Mutations in a minibinder against the protease Prp

The target was the ribosomal processing cysteine protease Prp from Natranaerobius, possibly one domain of it: MIQVEVYRKKGKICGFKVEGHADYAREGEDIVCAAISALSLTGVFASEKLCNLSKQITQPEEGLLSLEMPTGLDEQQQQTYEIILETVIIGIYETAKNYPDYINIEDEGGEYSWN

The starting design was a minibinder of 74 residues: MSRFQREMLRFARETTRGNPRDALAAFKIARQALRAMLERGNFSPELREVIEEMIRALDALIAELEEEVRRLDQ

In silico complex, binder last:
């Protein structure tokens, strides 16, 4: 089971963590884990292009990946980074709809939101 | 190939145990999720732009992996 934990501050997304490993309980679980990682890393690429930000991805320790809002951002950069994080999380929710037995999402700040 | 693209390929290959077909499948799943969002959603222009940039990045990586898989299938 891939575990996704969403971090929010005052209702605004500030990061998320993906924990999972290719165990053999289900065929294709490693592929689904890699897909979520691809969504996350692609979001980092978009942030570099749209926000002029340095990458802030943490290397995984055996299938752990985290993406957190960098420090030192101005207000516009923070807003754009929030949009990128929200987009990645919505993409993960969309993937979970297609693989409901593979992904568990914990979002203690409530539900994801779209405009 | 950019450093970012190498990092994404490295992550995908490690997670799929060095199987390029599985890495390709993973990137296609990610791209499909983003495409499905665009088809279903009434996103703000800012959110739509982010989704489109992510799809473009995945298209480039998928093209790279498709070439690699094609070489293996010779």

The site was a largely helical face of the target. The binder's first helix lay along target Ala34, Leu41 and Phe45. Its second ran from target Ile31, past Leu39, to Ile90 and Glu94, and its third crossed target Thr42, Lys49, Ile83 and Thr87.

All structures and effects described here came from a computer model, and although plausible, none was checked by experiment. Every mutation was made in the binder, and each mutant was compared with the template, meaning the best design up to that point.

1. We begin with arginine 3 to alanine and methionine 54 to arginine. Arg3 had sat near the like charge of target Lys55, and Met54 had rested against target Thr42 and Gly43. The pair was predicted to be harmful. Ala3 reached the target's Phe45, while Arg54 kept Thr42 but lost Gly43. Putting a charge on that uncharged patch probably cost more than any relief from repulsion at position 3.

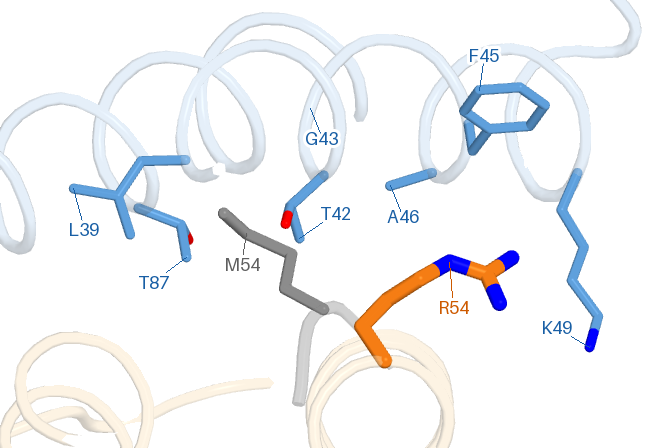
Methionine 54 to arginine near target Thr42, Gly43 and Ala46, with the old side chain in gray, the new one in orange and target residues in blue. These views use one predicted model apiece and draw its polar contacts as dashes; the text follows the consensus of the predictions, so the two can differ.

2. Next came alanine 12 to glycine and alanine 26 to glutamine. Ala12 had only grazed target Ala34, whereas Ala26 had nestled among target Ile31, Ala34 and Ala35. The prediction was that this mutant would be harmful. Gly12 made no lasting contact. Gln26 hydrogen-bonded to the backbone of target Asp30 but kept only Ala34 of its old partners, and binder Thr15 lost target Cys33 and Ala34. Glutamine may have been too large for this close approach, and glycine may have loosened the first helix.

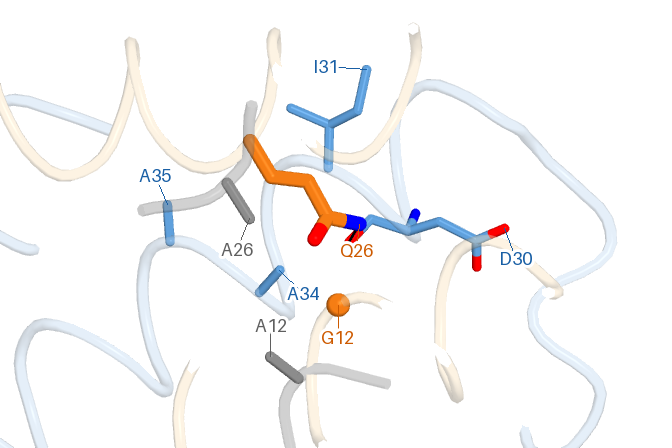
Alanine 26 to glutamine and alanine 12 to glycine, beside target Asp30, Ile31, Ala34 and Ala35.

3. This mutant combined glutamate 7 to valine with threonine 16 to glycine. Glu7 had brushed target Gln59, and Thr16 had lightly touched target Asp30, Ile31 and Ala34. Together the mutations were predicted to be very harmful, and the model could no longer place the binder reliably. Such faint contacts hardly explained that. Valine and glycine are both poorer helix formers than the residues they replaced, so the first helix itself may have suffered.

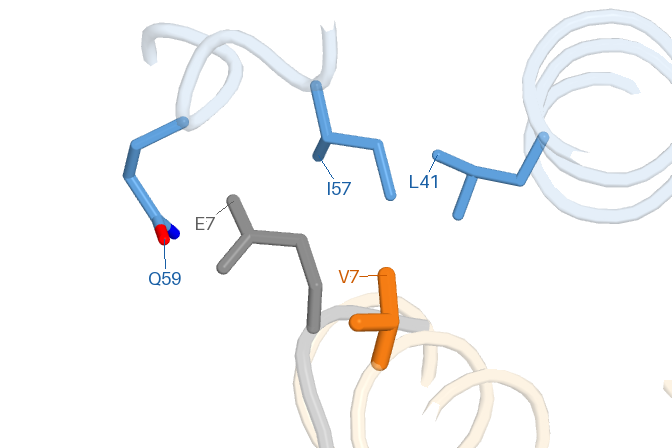
Glutamate 7 to valine, with target Leu41, Ile57 and Gln59.

4. In the third helix, we turn to leucine 47 to methionine and alanine 57 to isoleucine. Leu47 had touched target Ile83, and Ala57 target Phe45. This combination was predicted to be very helpful, and it became the template. Met47 stretched across the target's Ile83, Glu86 and Ile90, while binder Ile57 covered the target's Thr42, Phe45 and Ala46. Both apparently buried more surface, one through flexible reach and the other through added bulk, though their shares of the gain could not be separated.

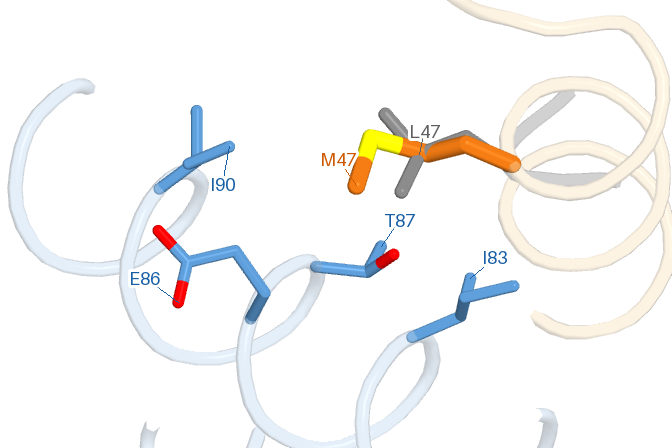
Leucine 47 to methionine, with target Ile83, Glu86, Thr87 and Ile90.

5. Arginine 17 to tyrosine was paired with valine 50 to phenylalanine. Arg17, in a loop, had skimmed target Tyr24, and Val50 had sat against target Ile83, Ile84 and Thr87. The mutant was predicted to be harmless, with no real gain, so the template stayed. Tyr17 lay against target Asp30, and Phe50 met target Ala46, Leu50 and Ile84. This greasy hollow seemed able to take a larger side chain, trading some contacts for others.

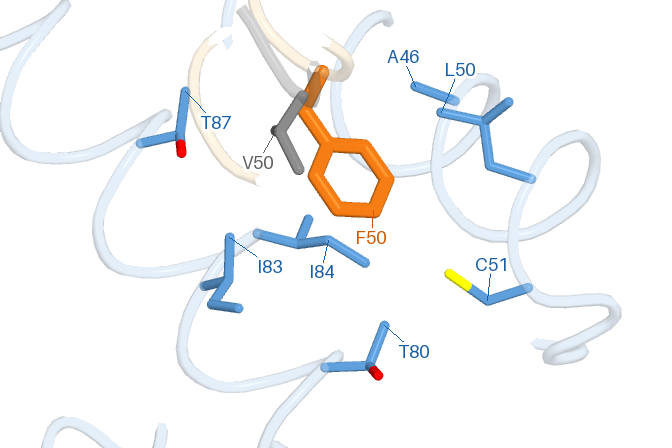
Valine 50 to phenylalanine among target Ala46, Leu50, Ile83, Ile84 and Thr87.

6. Now consider glutamine 5 to asparagine and methionine 54 to lysine. In the template, Gln5 leaned on target Phe45, and Met54 on target Thr42, Gly43 and Thr87. The model predicted a severely harmful effect and gave no trustworthy arrangement of the complex. As with arginine earlier, a positive charge at position 54 was the likely problem, since burying it means stripping away water. Asparagine, shorter and less suited to helices than glutamine, may have contributed.

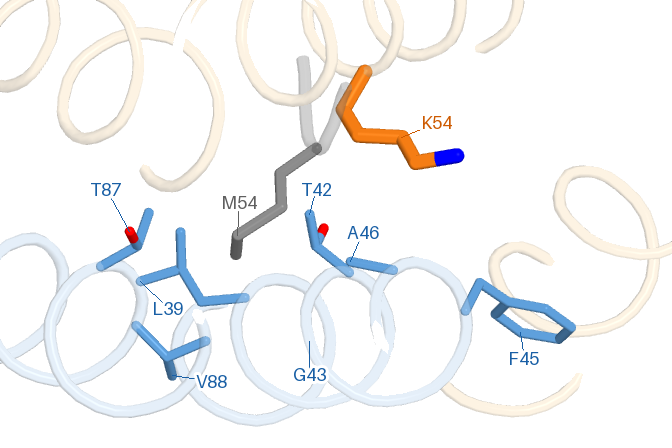
Methionine 54 to lysine, with target Leu39, Thr42, Gly43 and Thr87.

7. The next mutations were arginine 3 to asparagine and methionine 37 to threonine. Arg3 had no stable partner in this template, while Met37 touched target Thr87 and Ile90. These were predicted to be harmless, and the template was unchanged. Asn3 stayed clear of the target, and Thr37 retained Ile90. Binder Ile51 picked up target Thr87, which perhaps made up for the shorter side chain at position 37.

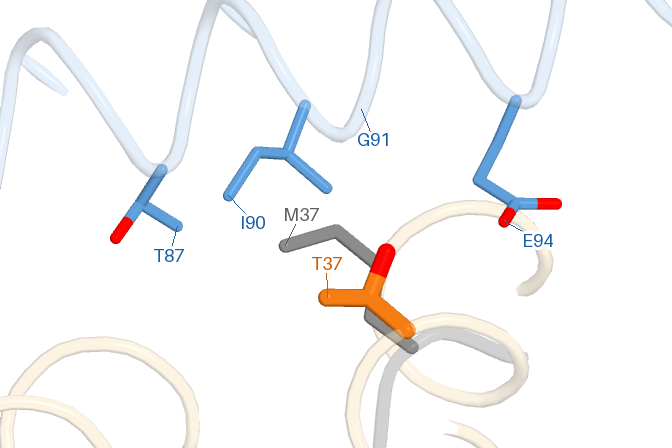
Methionine 37 to threonine, near target Thr87, Ile90, Gly91 and Glu94.

8. Aspartate 22 to isoleucine came with methionine 47 to isoleucine. Asp22 had touched target Ile31, close to the like charge of target Asp30, and Met47 had spanned target Ile83, Glu86 and Ile90. A harmful effect was predicted. Ile22 kept its contact without the repulsion. Ile47 held Ile83 and met the target's Trp114, but gave up Glu86 and Ile90, and binder Val50 lost target Thr87. The shorter, branched side chain at position 47 probably fitted less well.

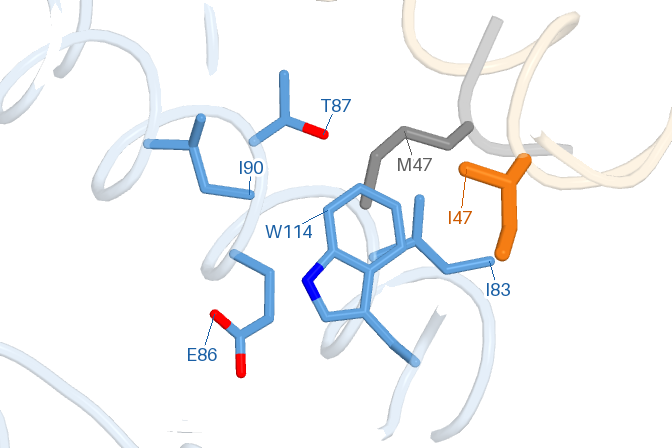
Methionine 47 to isoleucine, with target Ile83, Glu86, Ile90 and Trp114.

9. Methionine 47 to isoleucine appeared again, now with arginine 17 to methionine. Met47 had the same partners as before, and Arg17 only its glancing contact with target Tyr24. This pairing, too, was predicted to be harmful. Met17 found no regular partner, and Ile47 reached only target Ile83. The same loss of Glu86 and Ile90 in two different mutants strengthened the inference that methionine's reach mattered.

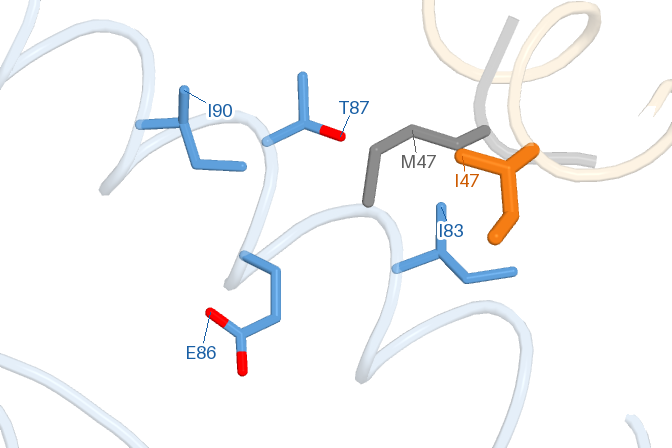
Methionine 47 to isoleucine, beside target Ile83, Glu86, Thr87 and Ile90.

10. Here the mutations were arginine 3 to tyrosine and isoleucine 29 to serine. Arg3 had been free of the target, while Ile29 had lain against target Ala35 and Tyr99. In the prediction, the mutant was harmful. Tyr3 gained the target's Ile57, and binder Arg17 formed a salt bridge with target Asp30, but Ser29 made only faint contact with target Ala35, Thr95 and Tyr99. The lost hydrophobic cover at position 29 probably outweighed those additions.

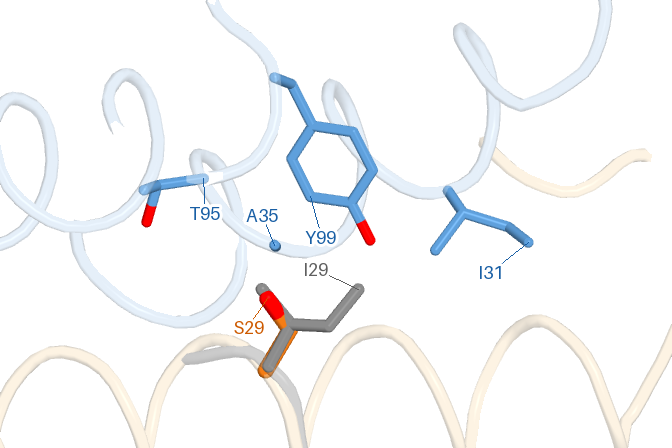
Isoleucine 29 to serine, with target Ile31, Ala35, Thr95 and Tyr99.

11. Arginine 40 to glutamine was tried with isoleucine 57 to valine. Arg40 had formed a salt bridge with target Glu94, near the like charge of target Lys97. Binder Ile57 had covered target Thr42, Phe45 and Ala46. The two were predicted to be harmless, leaving the template in place. Gln40 only grazed Glu94, and Val57 kept Thr42 and Phe45. Losing the attraction and the repulsion together may have cost little, and valine seemed to do most of isoleucine's job.

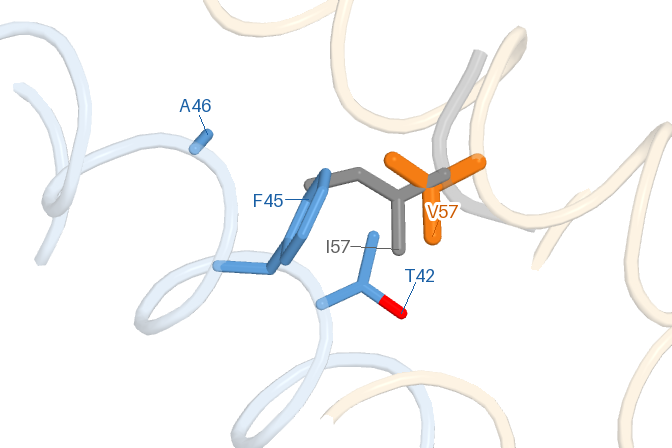
Isoleucine 57 to valine, against target Thr42, Phe45 and Ala46.

12. Then came methionine 8 to alanine and arginine 40 to lysine. Met8 had touched target Leu41 and Thr42, and Arg40 had paired with target Glu94. Harmless was again the prediction, and neither mutation was kept. Ala8 still met Leu41, while Lys40 preserved both the salt bridge and the proximity to target Lys97. The long side chain at position 8 was apparently dispensable.

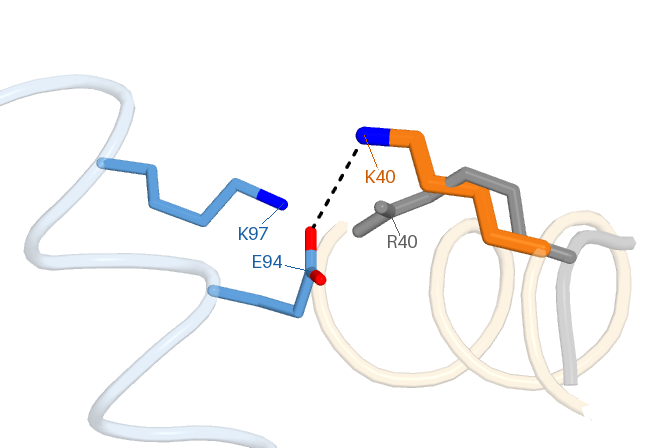
Arginine 40 to lysine, with target Glu94 and Lys97.

13. The following mutant carried threonine 15 to serine and valine 50 to lysine. Thr15 had contacted target Tyr24, Cys33 and Ala34, and Val50 target Ile83, Ile84 and Thr87. It was predicted to be strongly harmful. Ser15 kept only Ala34. Lys50 touched Ile83 and hydrogen-bonded to the backbone of target Ala46. Since phenylalanine had been tolerated there, charge was a likelier problem than size, although losing threonine's methyl group may also have mattered.

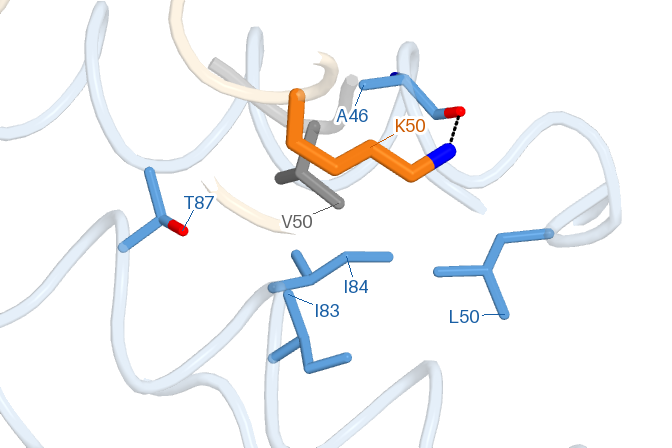
Valine 50 to lysine, among target Ala46, Leu50, Ile83, Ile84 and Thr87.

14. In the second helix, alanine 30 to tyrosine accompanied methionine 37 to histidine. Ala30 had faced target Leu39, and Met37 target Thr87 and Ile90. The predicted effect was very harmful, with no dependable placement of the binder. A tyrosine ring probably had no room where alanine had sat so close to the target helix. Position 37 had accepted threonine, but histidine's bulkier polar ring could not be cleared of blame.

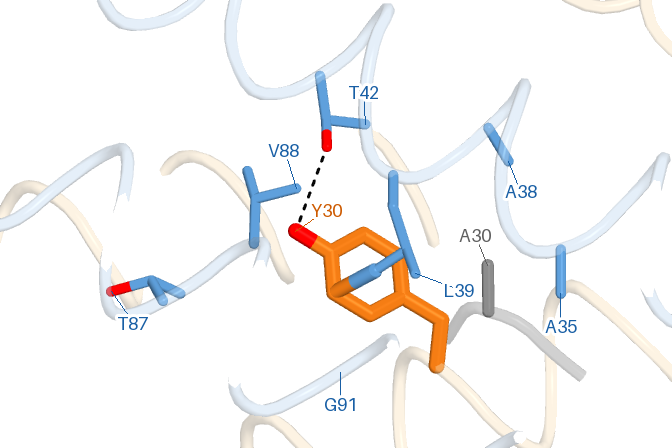
Alanine 30 to tyrosine, with target Ala35, Ala38, Leu39 and Thr42.

15. Phenylalanine 4 to leucine was combined with leucine 58 to isoleucine. Phe4 had rested on the target's Val44, Phe45 and Ile57, while Leu58 had just brushed target Thr42. These mutations were predicted to be harmless and were not carried forward. Leu4 touched target Phe45 and Glu48, and Ile58 settled more firmly against Thr42. Both positions stayed hydrophobic, which may have been enough.

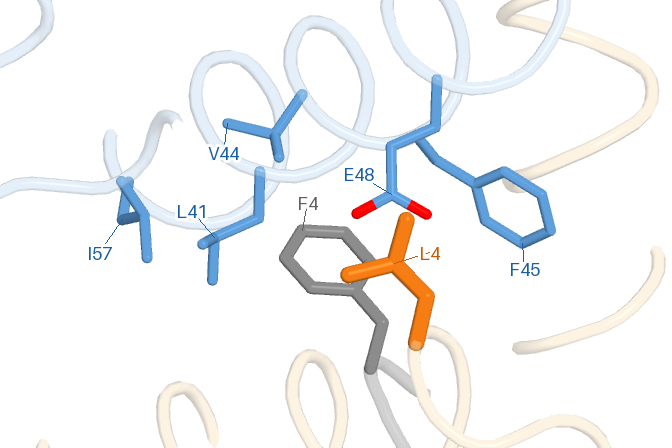
Phenylalanine 4 to leucine, near target Val44, Phe45, Glu48 and Ile57.

16. Another mutant joined arginine 6 to glutamine with leucine 61 to proline. Neither old residue had made a lasting contact with the target. The pair was predicted to be helpful, and it became the template. Neither new residue engaged the target either, so contacts did not explain the gain. Proline usually disrupts a helix, and any effect on the binder's shape here remained a guess.

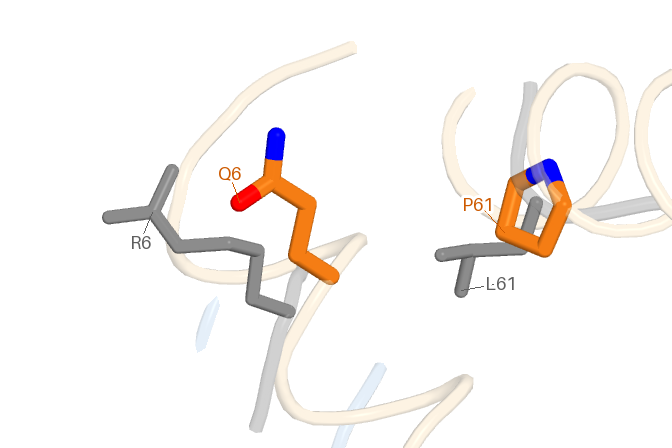
Arginine 6 to glutamine and leucine 61 to proline, with no target residue close enough to be drawn.

That mutant was the best design overall, predicted to be far better than the start, with a confidently modelled interface. It carried Gln6, Met47, Ile57 and Pro61.

Its sequence was: MSRFQQEMLRFARETTRGNPRDALAAFKIARQALRAMLERGNFSPEMREVIEEMIRILDAPIAELEEEVRRLDQ

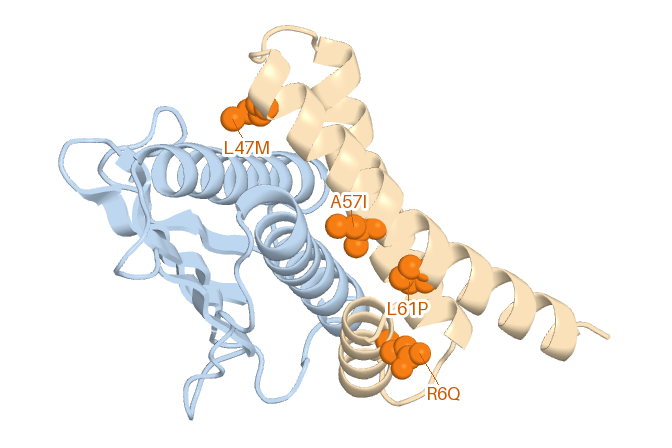
The whole final complex, with the target in pale blue, the binder in pale orange and side chains that differ from the start as orange spheres.

So what did this target want? Because mutations came in pairs, the lesson for any one position remained an inference. The predictions favored hydrophobic side chains along the binder's third helix: methionine at 47 reaching target Ile83, Glu86 and Ile90, valine or phenylalanine at 50 near target Ile84, methionine at 54 over target Thr42, and isoleucine or valine at 57 against target Phe45.

In the second helix, they favored alanines at 26 and 30, where the target came close, and a substantial hydrophobic residue at 29 beside target Tyr99. In the first helix, Phe4, Met8 and Phe11 covered target Leu41 and Phe45, though smaller hydrophobic residues were tolerated at 4 and 8. The salt bridge from position 40 to target Glu94 appeared optional.

The predictions argued against positive charges at binder positions 50 and 54, bulk at 26 and 30, serine at 29, isoleucine at 47 and glycines in the first helix. They favored a close hydrophobic fit, and a new hydrogen bond or salt bridge did not appear to make up for losing it.